# Nanobody recognition of a BON domain-containing protein

The nanobody examined here covered a surface of helices and loops on a BON domain-containing protein from Alphaproteobacteria, where hydrophobic side chains lie beside charged residues and exposed backbone. All structures and binding outcomes below were predicted by computation, and none was measured experimentally.

Target sequence: MTVRADGAILLEGECPVEDSEALVQALQDSPGRVIDWTGATRLHTSVVQVVLLAERQVIGPCGDPFVARWIEPSMVAASVVEG

Starting nanobody: EVQLVESGGGLVQPGGSLRLSCAASGFNFSKALMSWVRQAPGKGLEWVAVIIGDGSYIDYVDSVKGRFTISRDNAKKSLYLQMNSLRAEDTAVYYCARFPSSKIGDRYIYRMVRGQGTLVTVSS

A model of the two together, with the target as the first chain:
């Protein structure tokens, strides 16, 4: 997990269970920053849960194959249709 | 406008049952992945269950499998959570949630949005 000076919280490479607390801390320290998980390769379930519950903008597509295959498509397919 | 309104919470003894409802409006409910999340006193949010638009995929956090059932009625734009065999650790405010998204180029941008919640207290 990387917090960039340009404002995004980057989930890159492997993000093990220990990164879930670090992500919570980074979210608290950096109000208004978005989460970018396009560079992740393997996310522990606890990290995925923190991302999805953070009430922050999340930039996809997620690089983790399980999230990209099973979780993200259902969220993207449900885009809001006005009317 | 988009609205999510939860109801059905209350006080129940351990081993009891409750049925939560979520009334949704202002978006294409039948296409939307919907979820229940909860927040126990002094804790962060916990994901509980998810159901996709046509109901063909459902999943739960391990701690509620076999006890809770998520369902939806797309004609009524309503999401439900049947909670059986309730335990003290199920005490929480329960929220229904959706993930509005947009596509910008090759990227997706999304964020969880939830309603105001309904309180479930499981106590002797």
């Amino acid at each position: 997990m990387t917090v960039r000076a340009d404002g995004a919280i980057l989930l890159e490479g492997e993000c093990p269970v220990e990164d879930s607390e670090a992500l919570v801390q980074a979210l608290q320290d950096s109000p208004g920053r978005v989460i970018d998980w396009t560079g992740a390769t393997r996310l522990h379930t606890s990290v995925v849960q923190v991302v999805l519950l953070a009430e922050r903008q999340v930039i996809g597509p997620c690089g983790d194959p399980f999230v990209a295959r099973w979780i993200e498509p259902s969220m993207v397919a449900a885009s809001v249709v006005e009317g | 406008e988009v609205q999510l309104v939860e109801s059905g919470g209350g006080l129940v003894q351990p081993g009891g049952s409750l049925r939560l409802s979520c009334a949704a409006s202002g978006f294409n409910f039948s296409k939307a992945l919907m979820s229940w999340v909860r927040q126990a006193p002094g804790k962060g949010l916990e994901w509980v269950a998810v159901i996709i638009g046509d109901g063909s995929y459902i999943d739960y956090v391990d701690s509620v499998k076999g006890r809770f059932t998520i369902s939806r009625d797309n004609a009524k734009k309503s999401l439900y959570l049947q909670m059986n065999s309730l335990r003290a650790e199920d005490t929480a405010v329960y929220y229904c949630a959706r993930f509005p998204s947009s596509k910008i180029g090759d990227r997706y941008i999304y964020r969880m949005v939830r309603g105001q919640g309904t309180l479930v207290t499981v106590s002797s």

Residues are numbered sequentially along each chain, without an antibody numbering scheme. At the start, the binder's CDR3 ran along target residues E55 to P61, with its Y108 and Y110 forming backbone hydrogen bonds to target G60 and V58, respectively. Binder F99 rested on target L52 and M75, and framework residues V37 and L45 met target L53. Each trial edited the best design so far, called the parent, and was compared with it.

## Trial 1: P100L

P100L, in CDR3, left predicted affinity about the same. Neither proline nor leucine made a lasting contact with the target, so the larger hydrophobic side chain apparently had nothing to bury itself against in this pose. The starting design remained the parent.

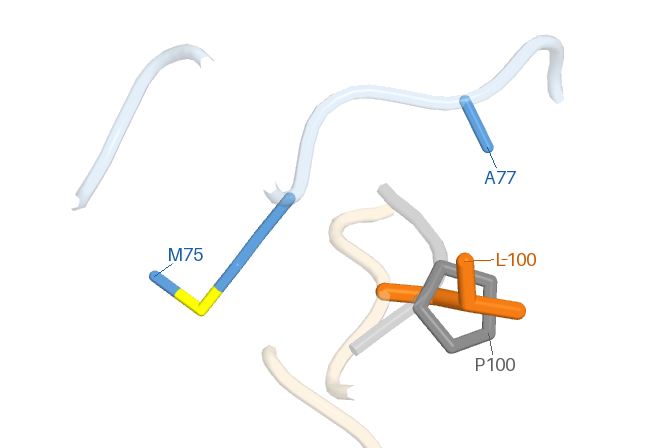
P100L with target M75 and A77, showing the old side chain in gray, the new one in orange and target residues in blue. The close-ups each come from a single predicted structure, whose polar contacts are dashed; a bond that most other predictions lack is treated as absent in the text.

## Trial 2: D106M

The CDR3 edit D106M was level with the parent by the score and was not kept. Aspartate had only grazed target G60 and P61, whereas methionine formed a backbone hydrogen bond with G60. The pose shifted, bringing binder W47 onto target T45, S46 and Q49 but breaking other contacts, including a salt bridge from binder R107 to target D36. Gains and losses may have cancelled.

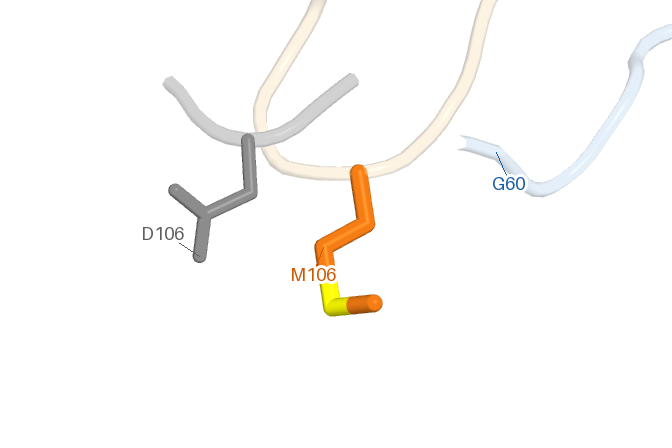
D106M with target G60.

## Trial 3: M112V

Predicted affinity rose with M112V, and this CDR3 variant became the parent. Methionine had lain against target E55. Valine kept that contact, added target L53 and hydrogen-bonded to E55 through its backbone, suggesting that a short, branched side chain let the loop sit closer.

The binder also shifted, its W47 reaching target T45 and S46 and its Y57 bonding to T45. Contacts from binder L33, F99 and R107 to target S74, M75 and D36, respectively, were lost.

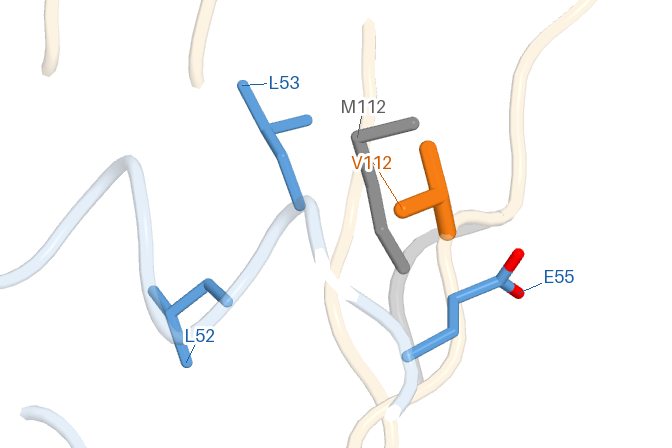
M112V with target L52, L53 and E55.

## Trial 4: I109S

I109S was far inferior by the score and was discarded. This CDR3 isoleucine had merely brushed target R56 and Q57, yet the serine variant could not be placed reliably on the target. Such light contacts do not explain the loss, although a β-branched residue may have helped keep the loop extended.

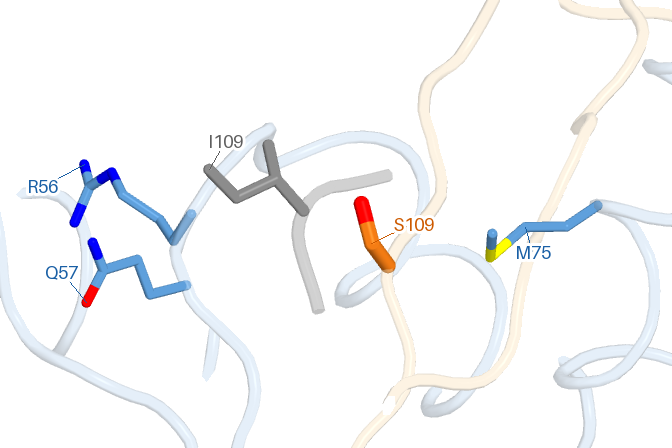
I109S with target R56, Q57 and M75.

## Trial 5: S101N/Y108Q

With S101N/Y108Q, predicted affinity fell sharply, and the parent stood. Binder S101 had lightly touched target M75, while binder Y108 had paired with the backbone of target V58 and leaned on G60. The variant had no dependable pose. Glutamine can make the same backbone bond, so the lost ring or the added bulk at 101 seems a likelier cause.

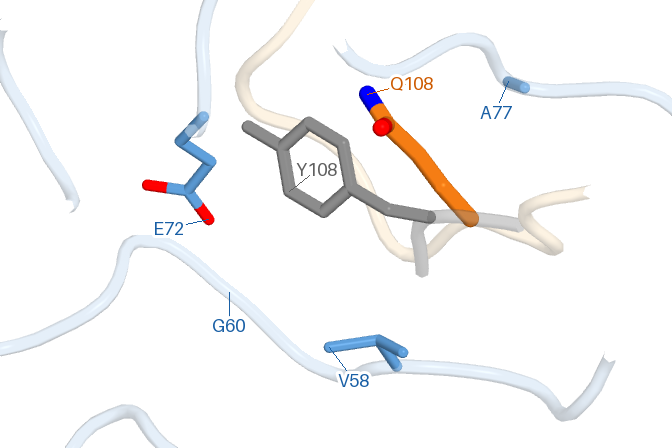
Y108Q with target V58, G60, E72 and A77.

## Trial 6: K103W

K103W, also in CDR3, brought a large fall in predicted affinity and was dropped. The lysine had no persistent target contact, so no lost interaction accounts for the variant's uncertain placement. A bulky aromatic group in place of a flexible charge might have altered the loop's conformation.

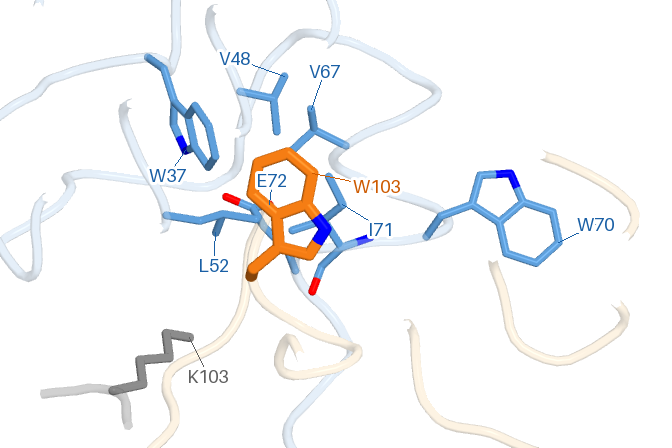
K103W, with target residues including W37, L52, W70 and I71.

## Trial 7: Y110D

The Y110D variant proved far inferior to the parent by the score and was set aside. Binder Y110 had nestled against target L52 and V58, and with aspartate no clear binding mode emerged. A small carboxylate would cover these hydrophobic residues poorly and be costly to remove from water.

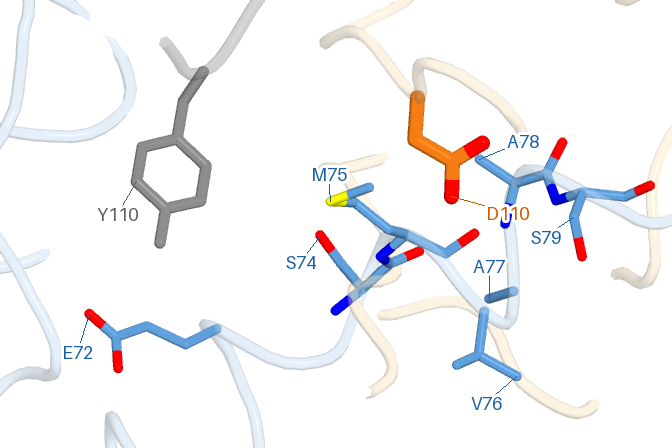
Y110D with target E72 and S74 to S79.

## Trial 8: V112K

Predicted affinity fell steeply with V112K, so valine was retained. It had fitted against target L53 and E55, with a backbone bond to the latter, whereas the lysine variant lacked a reliable pose. Although lysine might seem a natural partner for E55, a compact nonpolar fit probably mattered more than charge.

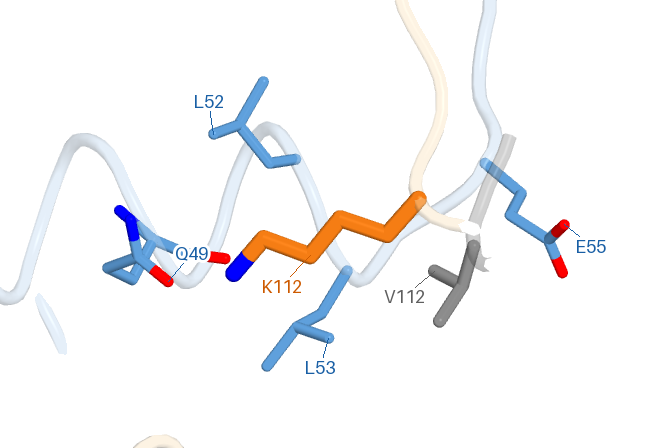
V112K with target Q49, L52, L53 and E55.

## Trial 9: D59N

D59N, in CDR2, was markedly inferior by the score and was rejected. Both aspartate and asparagine touched target T45 and hydrogen-bonded to it. Elsewhere, binder F99 regained target M75, while binder R107 lost its packing against target V34 and Q57. The unchanged local contacts leave the result unexplained, though the negative charge may have mattered.

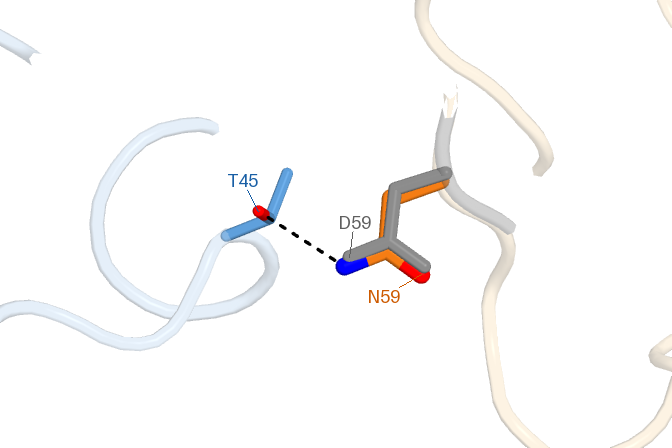
D59N with target T45.

## Trial 10: S102G/Y108F

A large fall in predicted affinity followed S102G/Y108F, and neither edit was kept. Binder S102 had no stable target contact, while binder Y108 had engaged target V58 and G60. The variant could not be positioned with confidence. Glycine may have loosened CDR3, or the tyrosine hydroxyl may have been missed, but the pair cannot separate these possibilities.

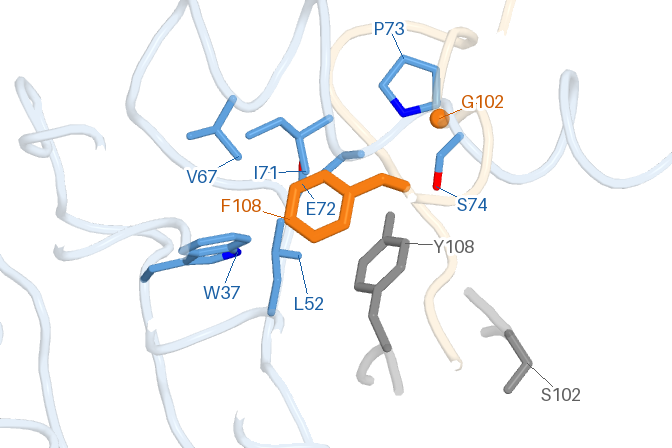
S102G/Y108F, with target residues including W37, L52 and I71 to S74.

## Trial 11: A32H/S101F

By the score, A32H/S101F was far inferior, leaving the parent in place. In the binder, A32 of CDR1 had made no regular target contact, and S101 had only skimmed target M75. Both edits replaced small side chains with rings, so crowding at either site could explain the absence of a credible pose.

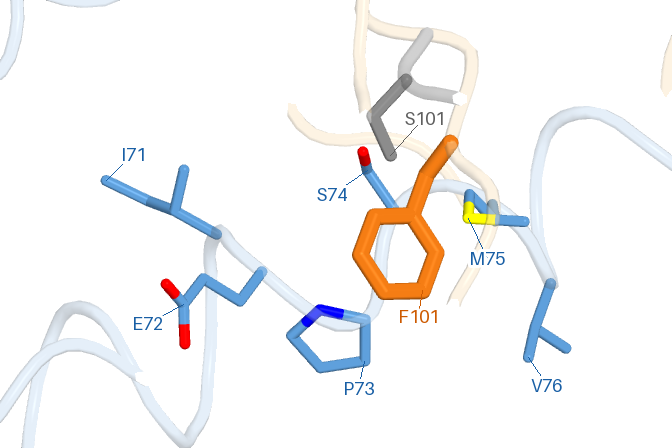
S101F with target I71 to V76.

## Trial 12: N28F/F99L

Predicted affinity fell heavily for N28F/F99L, which was not carried forward. Binder N28, in CDR1, had no settled target contact, but binder F99 had covered target L52 and L53. The variant's placement was uncertain. Leucine may have filled this hydrophobic site less well, although the new phenylalanine at 28 could also have been responsible.

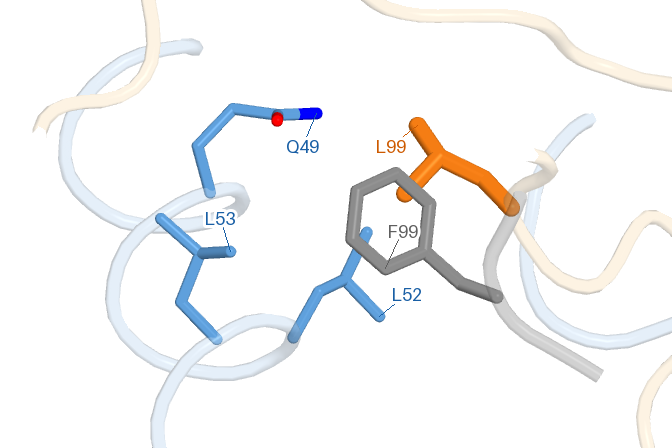
F99L with target Q49, L52 and L53.

## Trial 13: I52T/Y57F

The CDR2 pair I52T/Y57F was greatly inferior by the score and was discarded. Binder I52 had just reached target W70, while binder Y57 had hydrogen-bonded to target T45 and rested on F66. No trustworthy pose was obtained. The edits removed both nonpolar surface at 52 and the hydroxyl at 57, and this trial alone could not assign the loss.

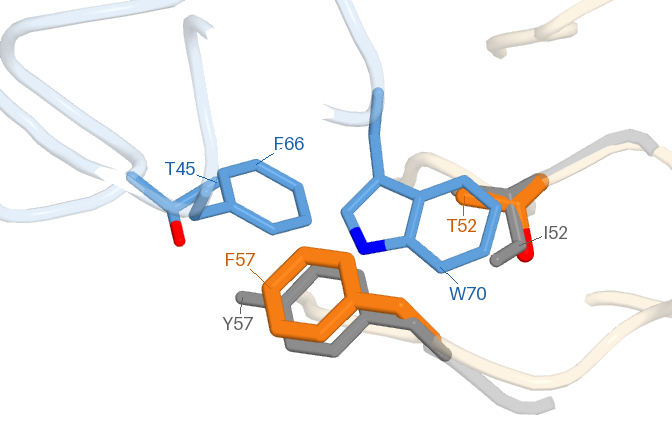
I52T/Y57F with target T45, F66 and W70.

## Trial 14: Y57F/R98I

With Y57F/R98I, predicted affinity rose, and both edits entered the parent. Binder F57 gave up the hydrogen bond but lay against target T45 and F66. In CDR3, I98 settled on target A78, which arginine had scarcely touched, and neighbouring F99 recovered target M75.

Nonpolar side chains plausibly suited these largely hydrophobic partners, though neither edit was tested alone. Because Y57F was tolerated here, the preceding loss probably involved I52T, alone or in combination.

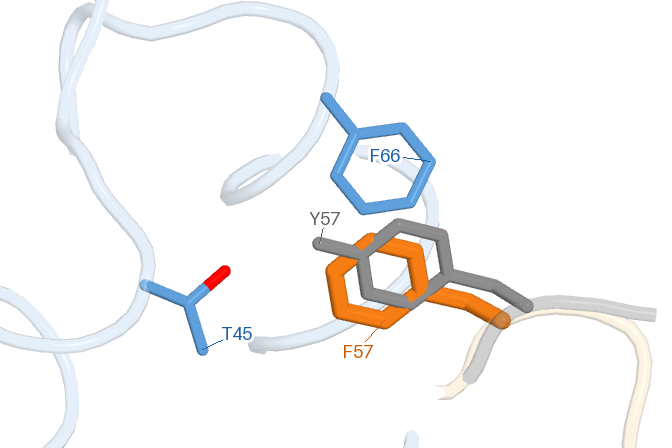
Y57F with target T45 and F66.

## Trial 15: F29K/V50H

F29K/V50H was far inferior to the new parent by the score and went no further. Binder F29 had made glancing contact with target E82, and binder V50 had sat against target Q49. The variant had no well-defined pose. Lysine may have unsettled CDR1, where this phenylalanine usually points inward, or histidine may have crowded Q49.

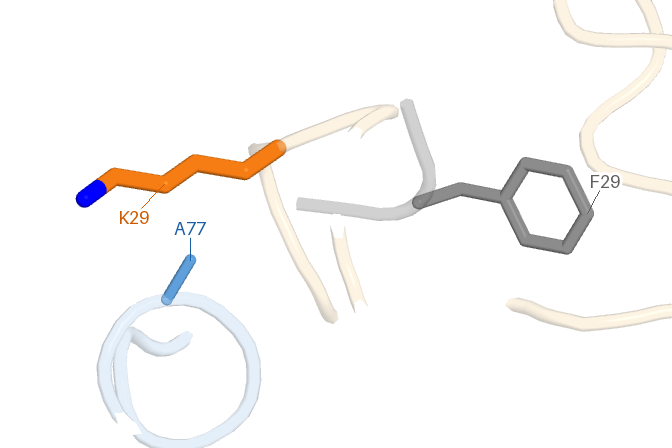
F29K with target A77.

## Trial 16: P100H/Y108M

Predicted affinity held roughly steady with P100H/Y108M, so the parent was unchanged. Binder P100, by now against target S79, gave way to a histidine on target V76 and A78. Binder M108 kept the backbone bond to target V58 but lost G60, indicating that this bond did not require a ring.

As the pose shifted, binder F27 and I98 gained target V76 and binder L33 gained target S74, while binder V112 lost its packing on target E55. These changes appear to have offset one another.

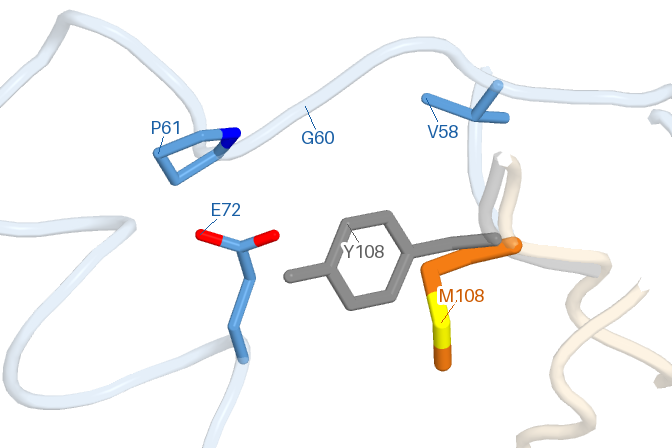
Y108M with target V58, G60, P61 and E72.

## Trial 17: L33M/P100L

L33M/P100L was superior by the score and became the parent. In CDR1, M33 preserved leucine's contact with target I71 and added both packing and a backbone hydrogen bond with target S74. Binder L100 exchanged proline's contact with target S79 for the hydrophobic V76, A78 and V81. Binder V2, F27 and F57 also gained target V81, V76 and I71, respectively.

P100L alone had made little difference in trial 1. Its new contacts may therefore have depended on the intervening edits or on M33, and the improvement belongs to the pair.

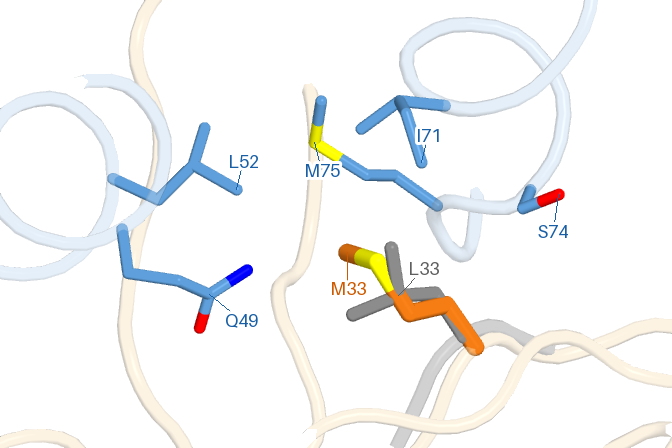
L33M with target Q49, L52, I71, S74 and M75.

## Trial 18: M33H/V112K

For M33H/V112K, predicted affinity fell substantially, and the parent was retained. Binder H33 still touched target S74 but lost the backbone bond and the contact with target I71. Binder K112 stayed against target L53 and bonded to the backbone of L52 and L53, but lost E55 instead of forming a salt bridge.

The pose shifted, creating some contacts while separating binder V2, F27 and S35 from target V81, V76 and Q49, respectively. V112K had already been damaging alone, so the contribution of M33H remained unclear.

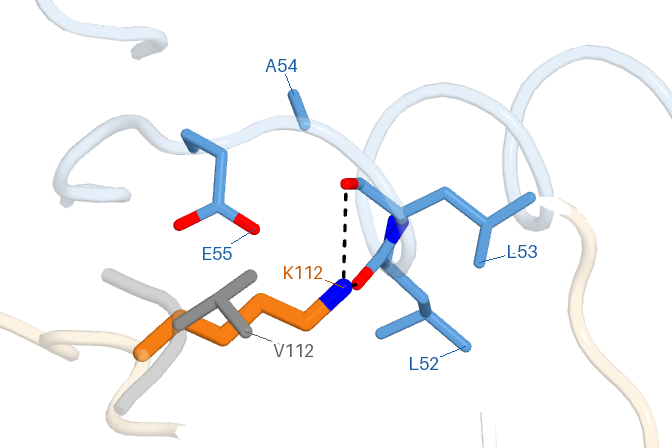
V112K with target L52 to E55.

## The resulting design and the target's preferences

The best design overall came from trial 17 and carried L33M/Y57F/R98I/P100L/M112V. It was far superior to the starting nanobody by the score, and its interface was predicted with confidence.

Final sequence: EVQLVESGGGLVQPGGSLRLSCAASGFNFSKAMMSWVRQAPGKGLEWVAVIIGDGSFIDYVDSVKGRFTISRDNAKKSLYLQMNSLRAEDTAVYYCAIFLSSKIGDRYIYRVVRGQGTLVTVSS

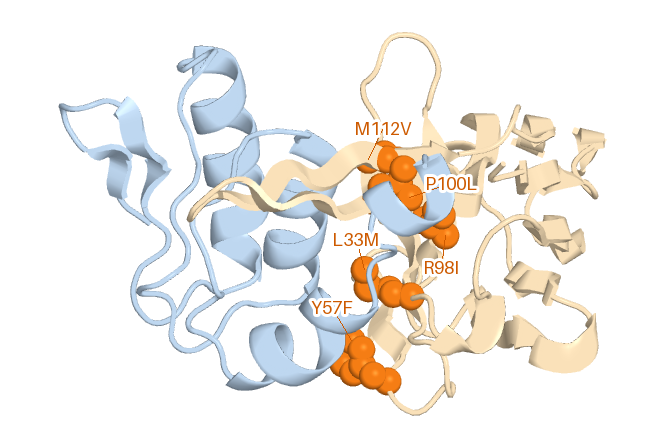
The final complex, with the target in pale blue, the binder in pale orange and side chains that differ from the start as orange spheres.

The predictions favored broad nonpolar coverage of the target. Aromatic binder residues F99 and Y110 shared target L52 and M75, with Y110 also reaching target W37 and V58 and bonding to E72. Aliphatic I98 and L100, with binder V2 and F27, covered target V76, A78 and V81. A flexible methionine at binder position 33 and a phenyl ring at 57 together covered target F66, I71 and S74. Compact valine at 112, against target L53 and E55, was the only edit shown to help on its own.

Polar contacts bordered this packing. CDR3 paired with the target backbone at V58, G60, V76 and A78, binder S35 and W47 bonded to target Q49, and aspartate was strongly preferred to asparagine at binder position 59, beside target T45.

The predictions argued against lysine at binder position 112, aspartate at 110, serine at 109 and tryptophan at 103, the last two despite little direct contact. Enlarging S101 or shrinking F99 was also unfavorable, though only tested in pairs. Overall, they favored a binder that preserves its CDR3 backbone pairing and polar anchors while fitting uncharged, nonpolar side chains to the target's hydrophobic patches.